User: A phenylalanine on a strand, near a cluster of histidines, marks this site on a MobA/MobL domain-containing protein from Bacillales.

Target: MIFAQVISRGKGQSAVASASYRSGERLTDERTGEMKFYRREVQPDTMILAPQNSPEWVRDRERLWNEVEQSEKRKDARLAREINIALPRELSNDQQKELIKNYVQEQFVNKGMIADIAIHRDDKENPHAHVMLTTREISADGFGPKNRDWNKKEMLEQWREEWANHANKALEKEGIQ

Starting minibinder: EDDDEPPESVEELFERAVRYLRELGNSPSFVVDIVGLLAEALGVSAEELVARAREALRERERR

The two are predicted to dock like this:
Amino acid sequence: MIFAQVISRGKGQSAVASASYRSGERLTDERTGEMKFYRREVQPDTMILAPQNSPEWVRDRERLWNEVEQSEKRKDARLAREINIALPRELSNDQQKELIKNYVQEQFVNKGMIADIAIHRDDKENPHAHVMLTTREISADGFGPKNRDWNKKEMLEQWREEWANHANKALEKEGIQ
Amino acid sequence: EDDDEPPESVEELFERAVRYLRELGNSPSFVVDIVGLLAEALGVSAEELVARAREALRERERR
């Protein structure tokens, strides 16, 4: 089950505030000078996945999202796409992490996106992941152009279909269902 | 290099999130996380945003 949105400056959002909220980490927004911190009762499990040719700084959450903000000049810029995914509660915490990691690698990172994953388990009955995705191509030189193929409407249906495939395989592998 | 998709307003995103909750019967914690960031964008509390969501659902049911 997937809910998708675009994080945009035009809505009053920021990539740094969004990443801070999801990760539960204290992050400083360099554009505004503001420190963001949204404490959670259960510390999220977090990871950043990136294409192999990415610079090392993309794995630093604060620097990653500040570089995203710096690369966007428009006041209404689209900063990130976010995918919100319910995780199978039948799986262990480690199995949930492996499931979301493999899915995100295949569907997003292999296509050139950087993914910032945060798993929330405050509600034991509904573990879920927030996946923030970059919208620009990345190389050793940093961010390049926007990739318009990533915005196509049929992509959401593919993401939902492939999530079901990944989740069902993970449950079958563990003898669940 | 601008995206081709029409911009979605905060209000439109909020309405879509409320519809998603209603149609799928999702747990409140999933919606609370989505609503929390929308509340920041609107400059209101999360409680106020939840109240707006409940009112919007009731209005759709009334006709």
């Amino acid at each position: 089950m997937i809910f998708a949105q675009v994080i945009s400056r035009g809505k009053g959002q920021s990539a740094v505030a969004s990443a801070s909220y999801r990760s539960g980490e204290r992050l400083t927004d360099e554009r505004t000078g503001e420190m963001k911190f949204y404490r959670r009762e259960v510390q999220p499990d977090t990871m950043i996945l990136a294409p192999q040719n990415s610079p090392e700084w993309v794995r630093d959450r604060e620097r990653l999202w500040n570089e995203v903000e710096q690369s966007e000049k428009r006041k209404d810029a689209r900063l990130a796409r976010e995918i919100n995914i319910a995780l199978p509660r039948e799986l262990s915490n480690d199995q949930q992490k492996e499931l979301i990691k493999n899915y995100v690698q295949e569907q997003f990172v292999n296509k050139g996106m950087i993914a910032d994953i945060a798993i929330h388990r405050d509600d034991k009955e509904n573990p879920h992941a927030h996946v923030m995705l970059t919208t620009r191509e990345i190389s050793a030189d940093g961010f390049g152009p926007k990739n318009r193929d990533w915005n196509k409407k049929e992509m959401l249906e593919q993401w939902r279909e492939e999530w079901a495939n990944h989740a069902n395989k993970a449950l079958e592998k563990e003898g669940i269902q | 290099e601008d995206d081709d998709e029409p911009p979605e307003s905060v209000e439109e995103l909020f309405e879509r999130a409320v519809r998603y909750l209603r149609e799928l019967g999702n747990s409140p914690s999933f919606v609370v996380d989505i609503v929390g960031l929308l509340a920041e964008a609107l400059g209101v509390s999360a409680e106020e945003l939840v109240a707006r969501a409940r009112e919007a659902l009731r209005e759709r049911e009334r006709r």

How do they meet?

Expert: Every structure and binding outcome here is computed rather than measured. The binder's first helix covers that phenylalanine, target Phe3. Its second helix carries Phe30 and Asp33 toward the histidines, and its acidic N-terminal loop meets target arginines.

User: How does a candidate with D4S, Y20M and D33S compare with the parent, meaning the best design so far?

Expert: It falls short in predicted affinity. Binder Asp4 pairs with target Arg148, Tyr20 covers target Phe3, and Asp33 bonds to target Arg40 and three histidines. The candidate has no reliable pose, and the cause cannot be narrowed to one substitution.

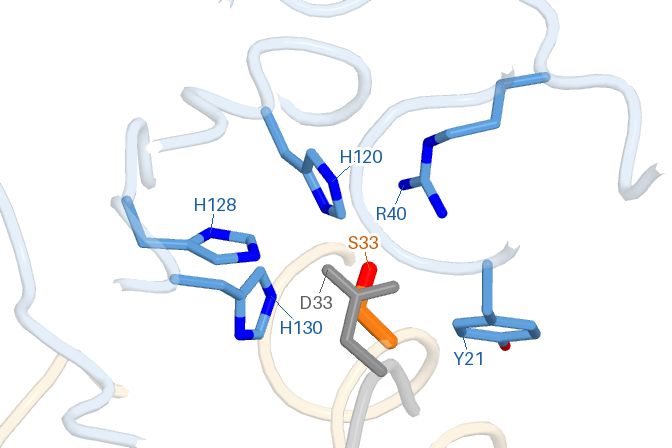
D33S on the parent's pose near target Arg40, His120, His128 and His130, with the old side chain gray, the new orange and the target blue. Dashes in these pictures mark polar contacts in a single prediction; the text goes by what most predictions agree on, which may be fewer bonds.

User: How would you categorise D3N, D4E, D33H and L37M?

Expert: Affinity-reducing, by prediction, with no dependable pose. Removing the charges that pair binder Asp3 and Asp33 with target Arg78 and Arg40 may contribute.

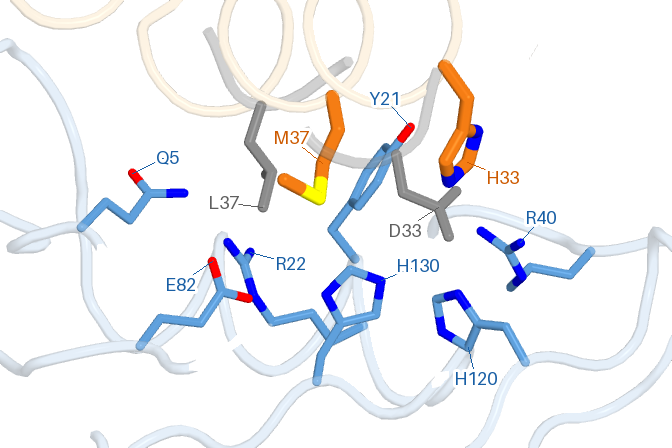
D33H and L37M on the parent's pose, near target Tyr21, Arg40 and His120.

User: What is the effect of V10Y, I34Y and G36E?

Expert: Unfavourable: modelled binding suffers. Binder Val10 rests on target Lys11, Ile34 on target Phe3, and Gly36 grazes target Tyr21. Larger side chains may crowd these helical positions, though their placement is uncertain.

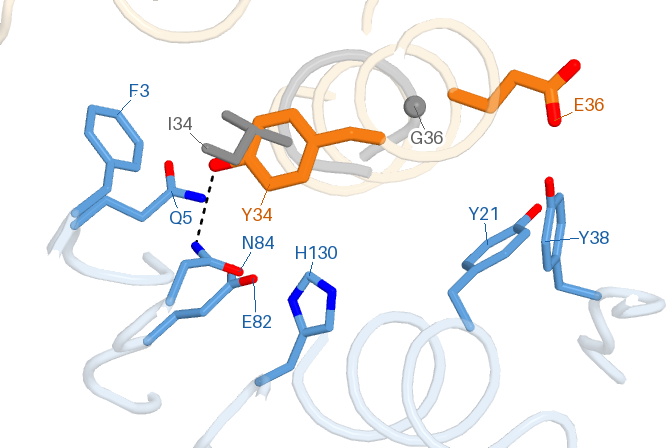
I34Y and G36E near target Phe3 and Tyr21.

User: Would F30W be a step backward?

Expert: Yes, predicted binding worsens. Binder Phe30 fits against target Asn84, Ile85 and His128. Tryptophan yields no convincing pose, suggesting that its double ring is too large for this spot on the strands.

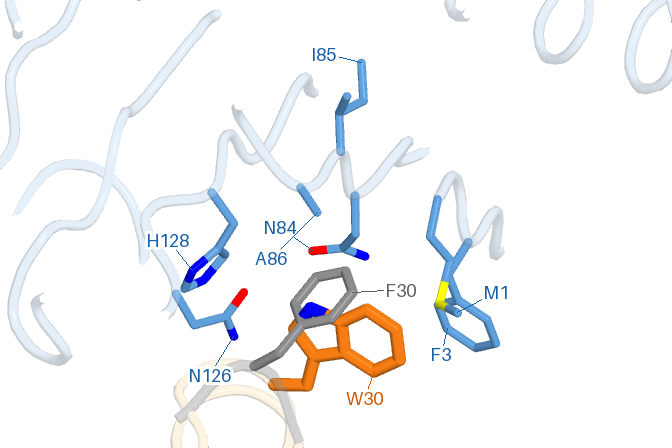
F30W near target Asn84, Ile85 and His128.

User: Which binds more tightly, the parent or a candidate with S9T, S27D, S29Q and L37K?

Expert: The parent is expected to. Its Ser27 and Ser29 hydrogen-bond to target Asn126, and its Leu37 lies against target Tyr21 and Arg22. Lysine might be repelled by that arginine, but no clear pose supports this.

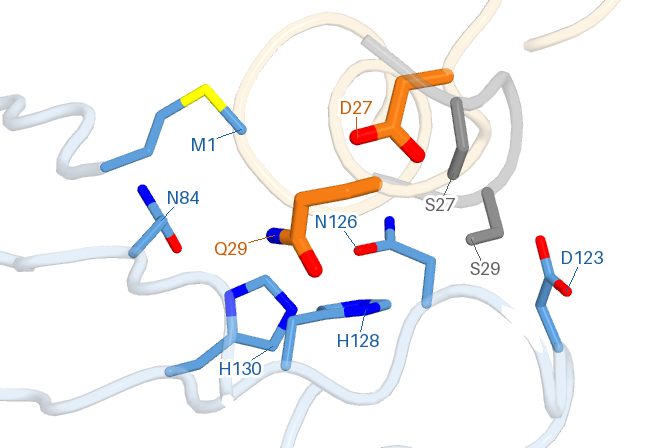
S29Q and S27D on the parent's pose, near target Asp123 and Asn126.

User: Do D2F, D4F, F30H and E48Q tighten binding?

Expert: No, they loosen it in the prediction, leaving the pose unresolved. The binder loses loop acids near target arginines and gets a more polar ring at position 30; either could matter.

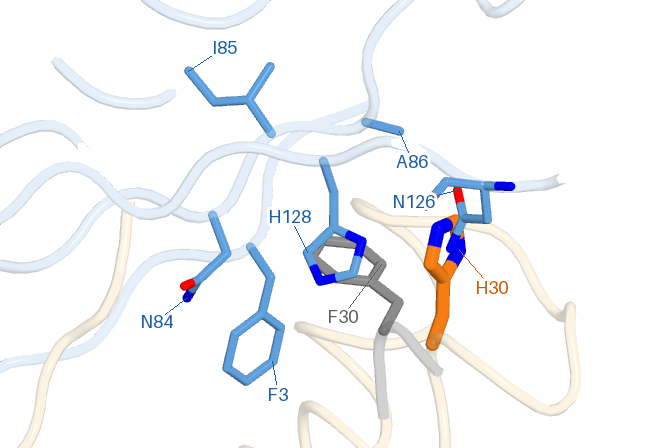
F30H on the parent's pose, near target Asn84, Ile85 and His128.

User: How does a candidate with D4Y, S27G, L37P and A41Q compare?

Expert: It far outperforms the parent in predicted binding and replaces it. The pose shifts, and binder Tyr4 pairs backbones with target Val6 instead of making a salt bridge. Gly27 gives up the hydrogen bond to target Asn126, while Pro37 keeps contact with target Tyr21 and Arg22. Where alanine touched target Gln13, Gln41 hydrogen-bonds to the backbone of target Lys11. These new bonds may help secure the pose.

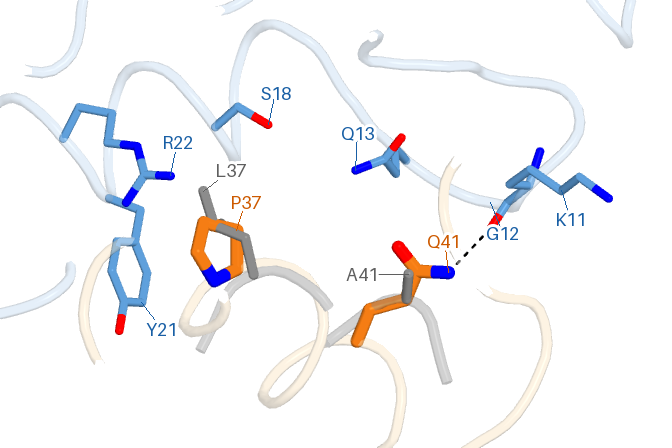
L37P and A41Q near target Lys11, Gly12, Tyr21 and Arg22.

User: How would you classify R16S, E23V and E40V?

Expert: As reducing computed affinity. The valines keep contact with target Phe3 and Tyr38, but binder Ser16 loses arginine's hydrogen bond to target Gln5, a possible cause.

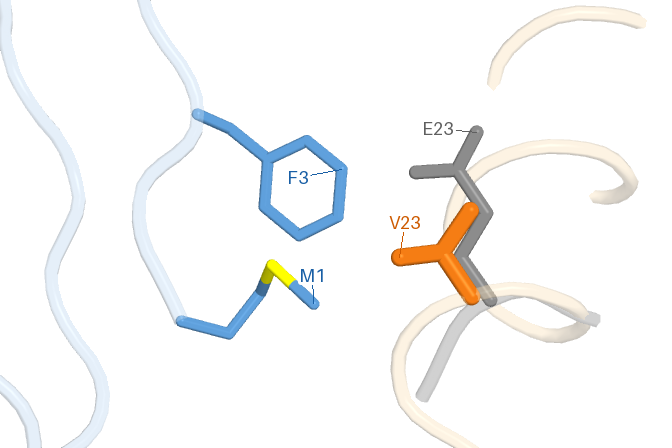
E23V near target Met1 and Phe3.

User: What does Q41A do alone?

Expert: It is very unfavourable: predicted binding suffers greatly. Alanine cannot make glutamine's side-chain hydrogen bond to the backbone of target Lys11, and no reliable pose remains. This parent appears to depend on that link.

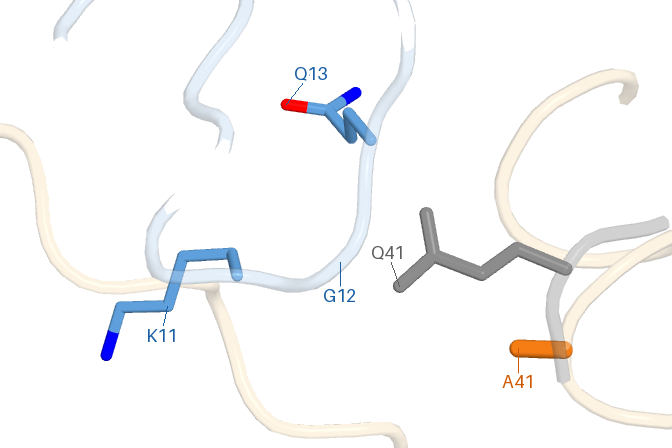
Q41A on the parent's pose, near target Lys11, Gly12 and Gln13.

User: Would Y4E, F14L and L38Q set the binder back?

Expert: No, they are a predicted step forward, giving the new parent. The pose shifts again. Binder Glu4 trades the backbone pairing for a salt bridge to target Arg74, though close to target Asp76. Leu14 makes no lasting contact. Where leucine only leaned on target Gln13, Gln38 hydrogen-bonds to it and to the backbone of target Lys11, which plausibly suits this polar loop.

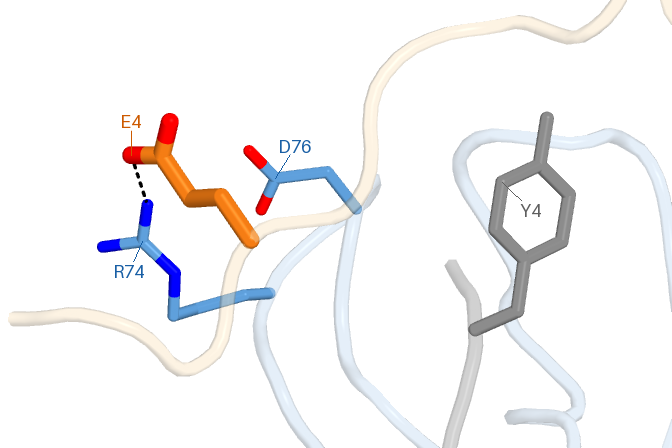
Y4E near target Arg74 and Asp76, with the old binder laid onto the new pose.

User: Which binds more tightly, this parent or one with E5H, Y20M and P37Q?

Expert: The parent, by a wide computed margin. Binder His5 loses glutamate's salt bridge to target Arg78. Gln37 adds hydrogen bonds to target Ser18 and Arg22, and Met20 still touches target Phe3, but binder Phe30 and Ile34 leave that ring. The extra bonds apparently cannot compensate.

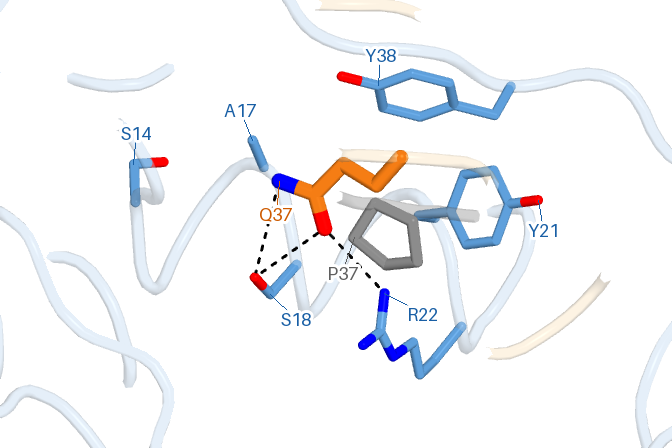
P37Q near target Ser18, Tyr21 and Arg22.

User: Do E8K, L24F, N26L and F30Y give tighter binding?

Expert: No, predicted binding is far weaker, with no settled pose. Lysine replaces an acid beside target Lys11, and binder Leu24 and Phe30, both against target Phe3, grow larger. Repulsion or crowding could be responsible.

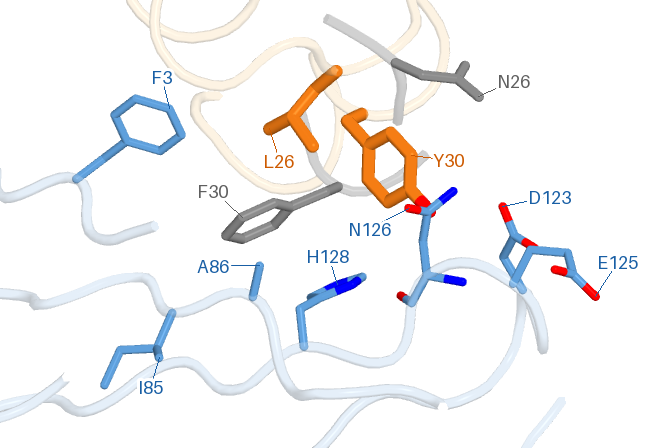
F30Y and N26L on the parent's pose, near target Phe3, Asn126 and His128.

User: How does I34A compare with the parent?

Expert: It falls short in modelled affinity. Alanine still touches target Phe3 but no longer reaches target Asn84, so isoleucine probably fills useful space over the strands.

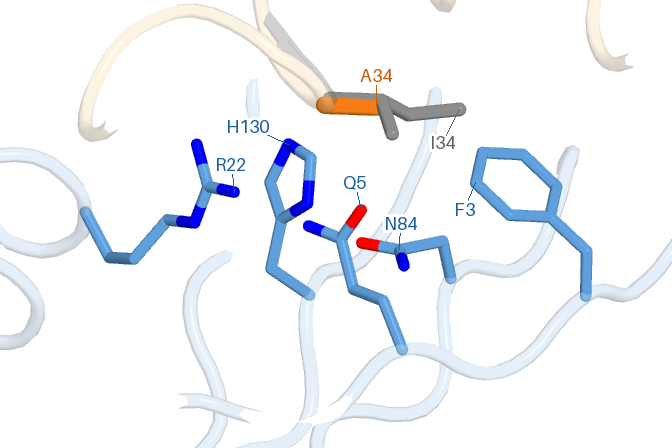
I34A near target Phe3 and Asn84.

User: Which category fits Y20H, D33T and G36P?

Expert: Strongly affinity-reducing, by prediction, and without a trustworthy pose. Histidine changes the ring covering target Phe3, threonine removes the charge facing target Arg40, and proline may distort the binder's second helix.

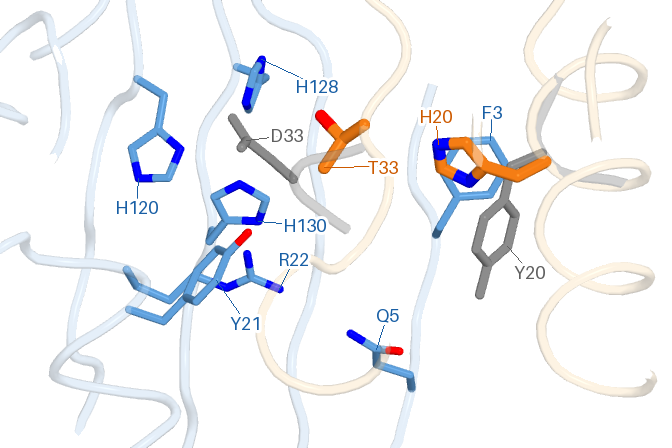
D33T and Y20H on the parent's pose, near target Phe3, His120 and His128.

User: What is the effect of Q41A on the current parent?

Expert: Favourable: predicted binding improves, and this becomes the parent. Binder Gln41 bonds to the backbone of target Gly12, whereas alanine only brushes that loop. Binder Gln38 now holds the backbone of target Lys11, which may explain why the once costly substitution is tolerated. The contacts do not clearly explain the gain itself.

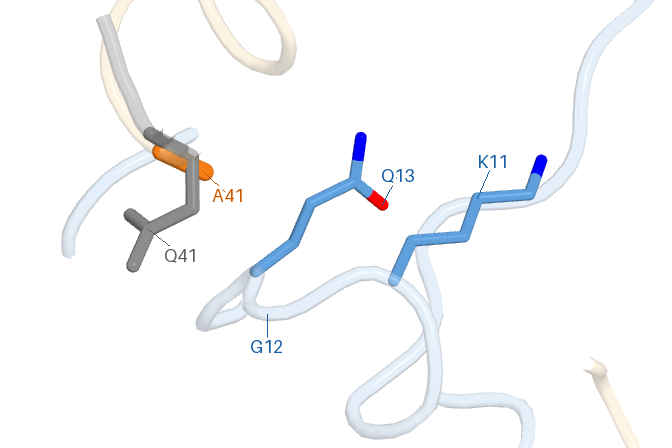
Q41A near target Lys11, Gly12 and Gln13.

User: Would S29T, D33N and A41L be a step backward?

Expert: Yes, modelled binding worsens sharply, and no clear pose emerges. Asparagine keeps aspartate's shape but cannot form the salt bridge to target Arg40. Added bulk beside target Asp123 and Gly12 could also hurt.

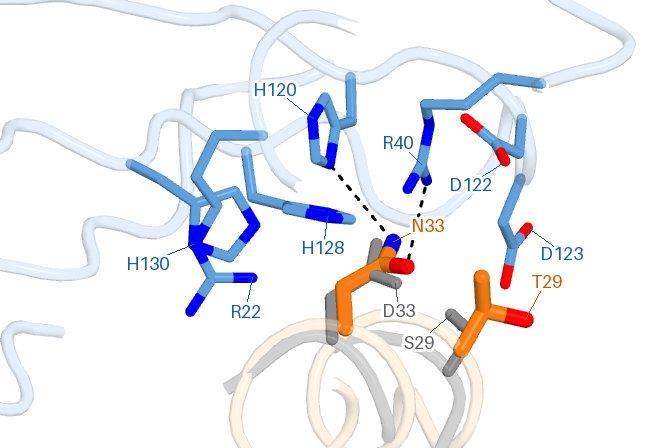
D33N and S29T near target Arg40, His120 and Asp123.

User: Which holds the target more tightly, E40Y or the parent?

Expert: The parent, as computed. Its Glu40 lies against target Tyr21 and Tyr38, while tyrosine keeps only the latter contact. Binder Leu24 also leaves target Met1, so the ring may disturb the overall fit.

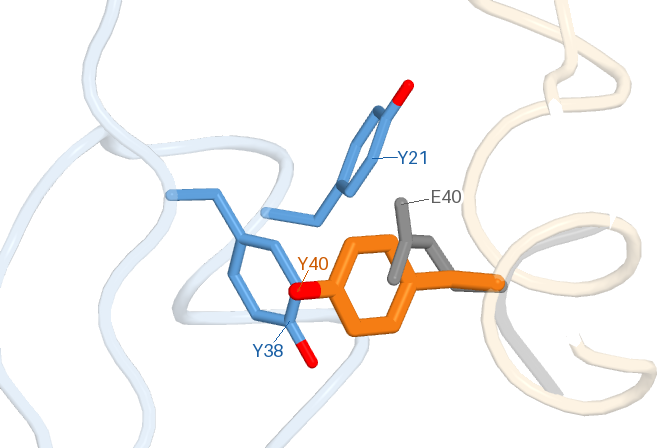
E40Y near target Tyr21 and Tyr38.

User: Does a candidate with E4Y, R16T, F30V and Q38S bind more tightly?

Expert: No, less tightly in the prediction. Binder Tyr4 regains the backbone pairing in place of a salt bridge, but Thr16 loses target Gln5, Val30 loses target Phe3 and Asn84 through Ala86, and Ser38 loses target Lys11. The shorter side chains seem to lack reach.

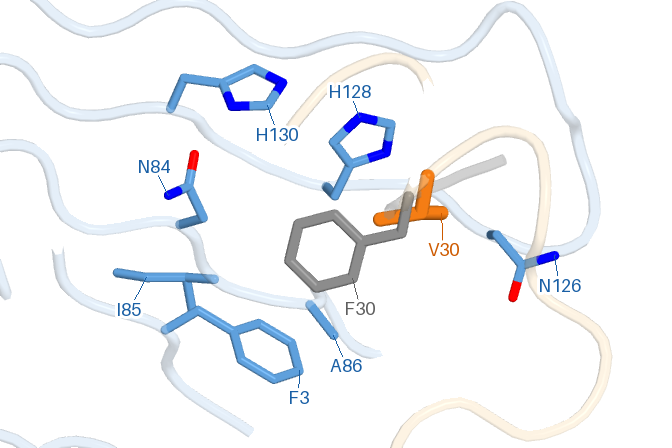
F30V near target Phe3, Asn84, Ile85, Ala86 and His128.

User: How do Y20I, D33H and Q38E fare against the parent?

Expert: They fall far short in predicted affinity. Binder Ile20 still touches target Phe3. His33 makes several hydrogen bonds but no salt bridge to target Arg40, and Glu38, lacking glutamine's amide donor, loses the backbone of target Lys11. Either loss may contribute.

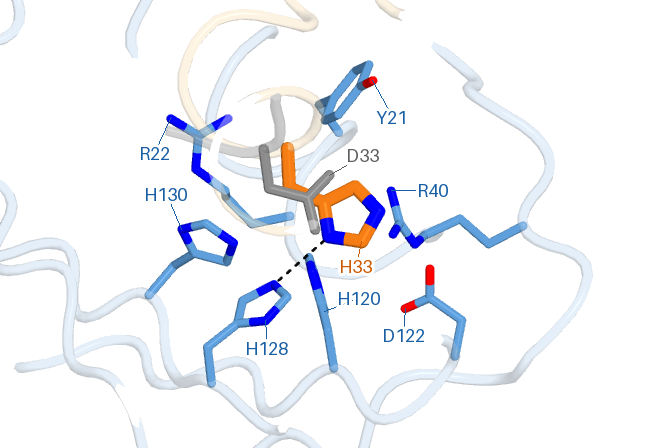
D33H near target Arg40, His120, Asp122 and His128.

User: Which design is best overall, and what does this target want?

Expert: The best carries D4E, F14L, S27G, L37P and L38Q, and is predicted to bind far better than the start.

Its sequence: EDDEEPPESVEELLERAVRYLRELGNGPSFVVDIVGPQAEALGVSAEELVARAREALRERERR

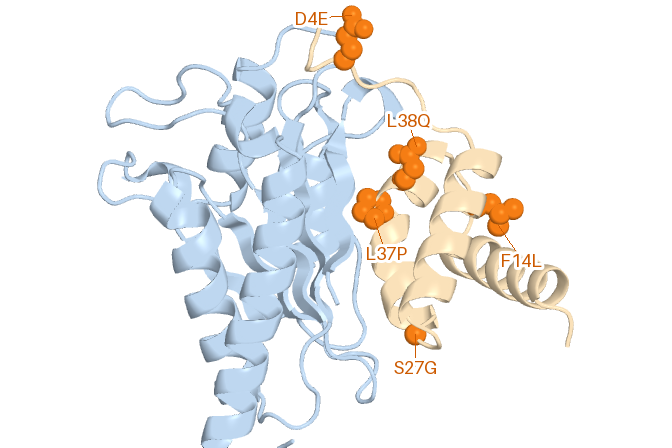
The final complex, with the target pale blue, the binder pale orange and side chains that differ from the start as orange spheres.

The predictions favor a hydrophobic patch of binder Tyr20, Leu24, Phe30 and Ile34 around target Phe3. Single substitutions support phenylalanine over tryptophan at 30, isoleucine over alanine at 34, and glutamate over tyrosine at 40. They also favor a glutamine that reaches the backbone of target Lys11; with binder Gln38 in that role, alanine is preferred at 41.

The best design also has Asp33 facing target Arg40 and the histidines, Pro37 against target Tyr21, and loop acids near target Arg74 and Arg78, though the evidence for these comes from combined substitutions. Every candidate that replaces binder Phe30 or Asp33 has weaker predicted binding, so avoid resizing that ring or removing that charge.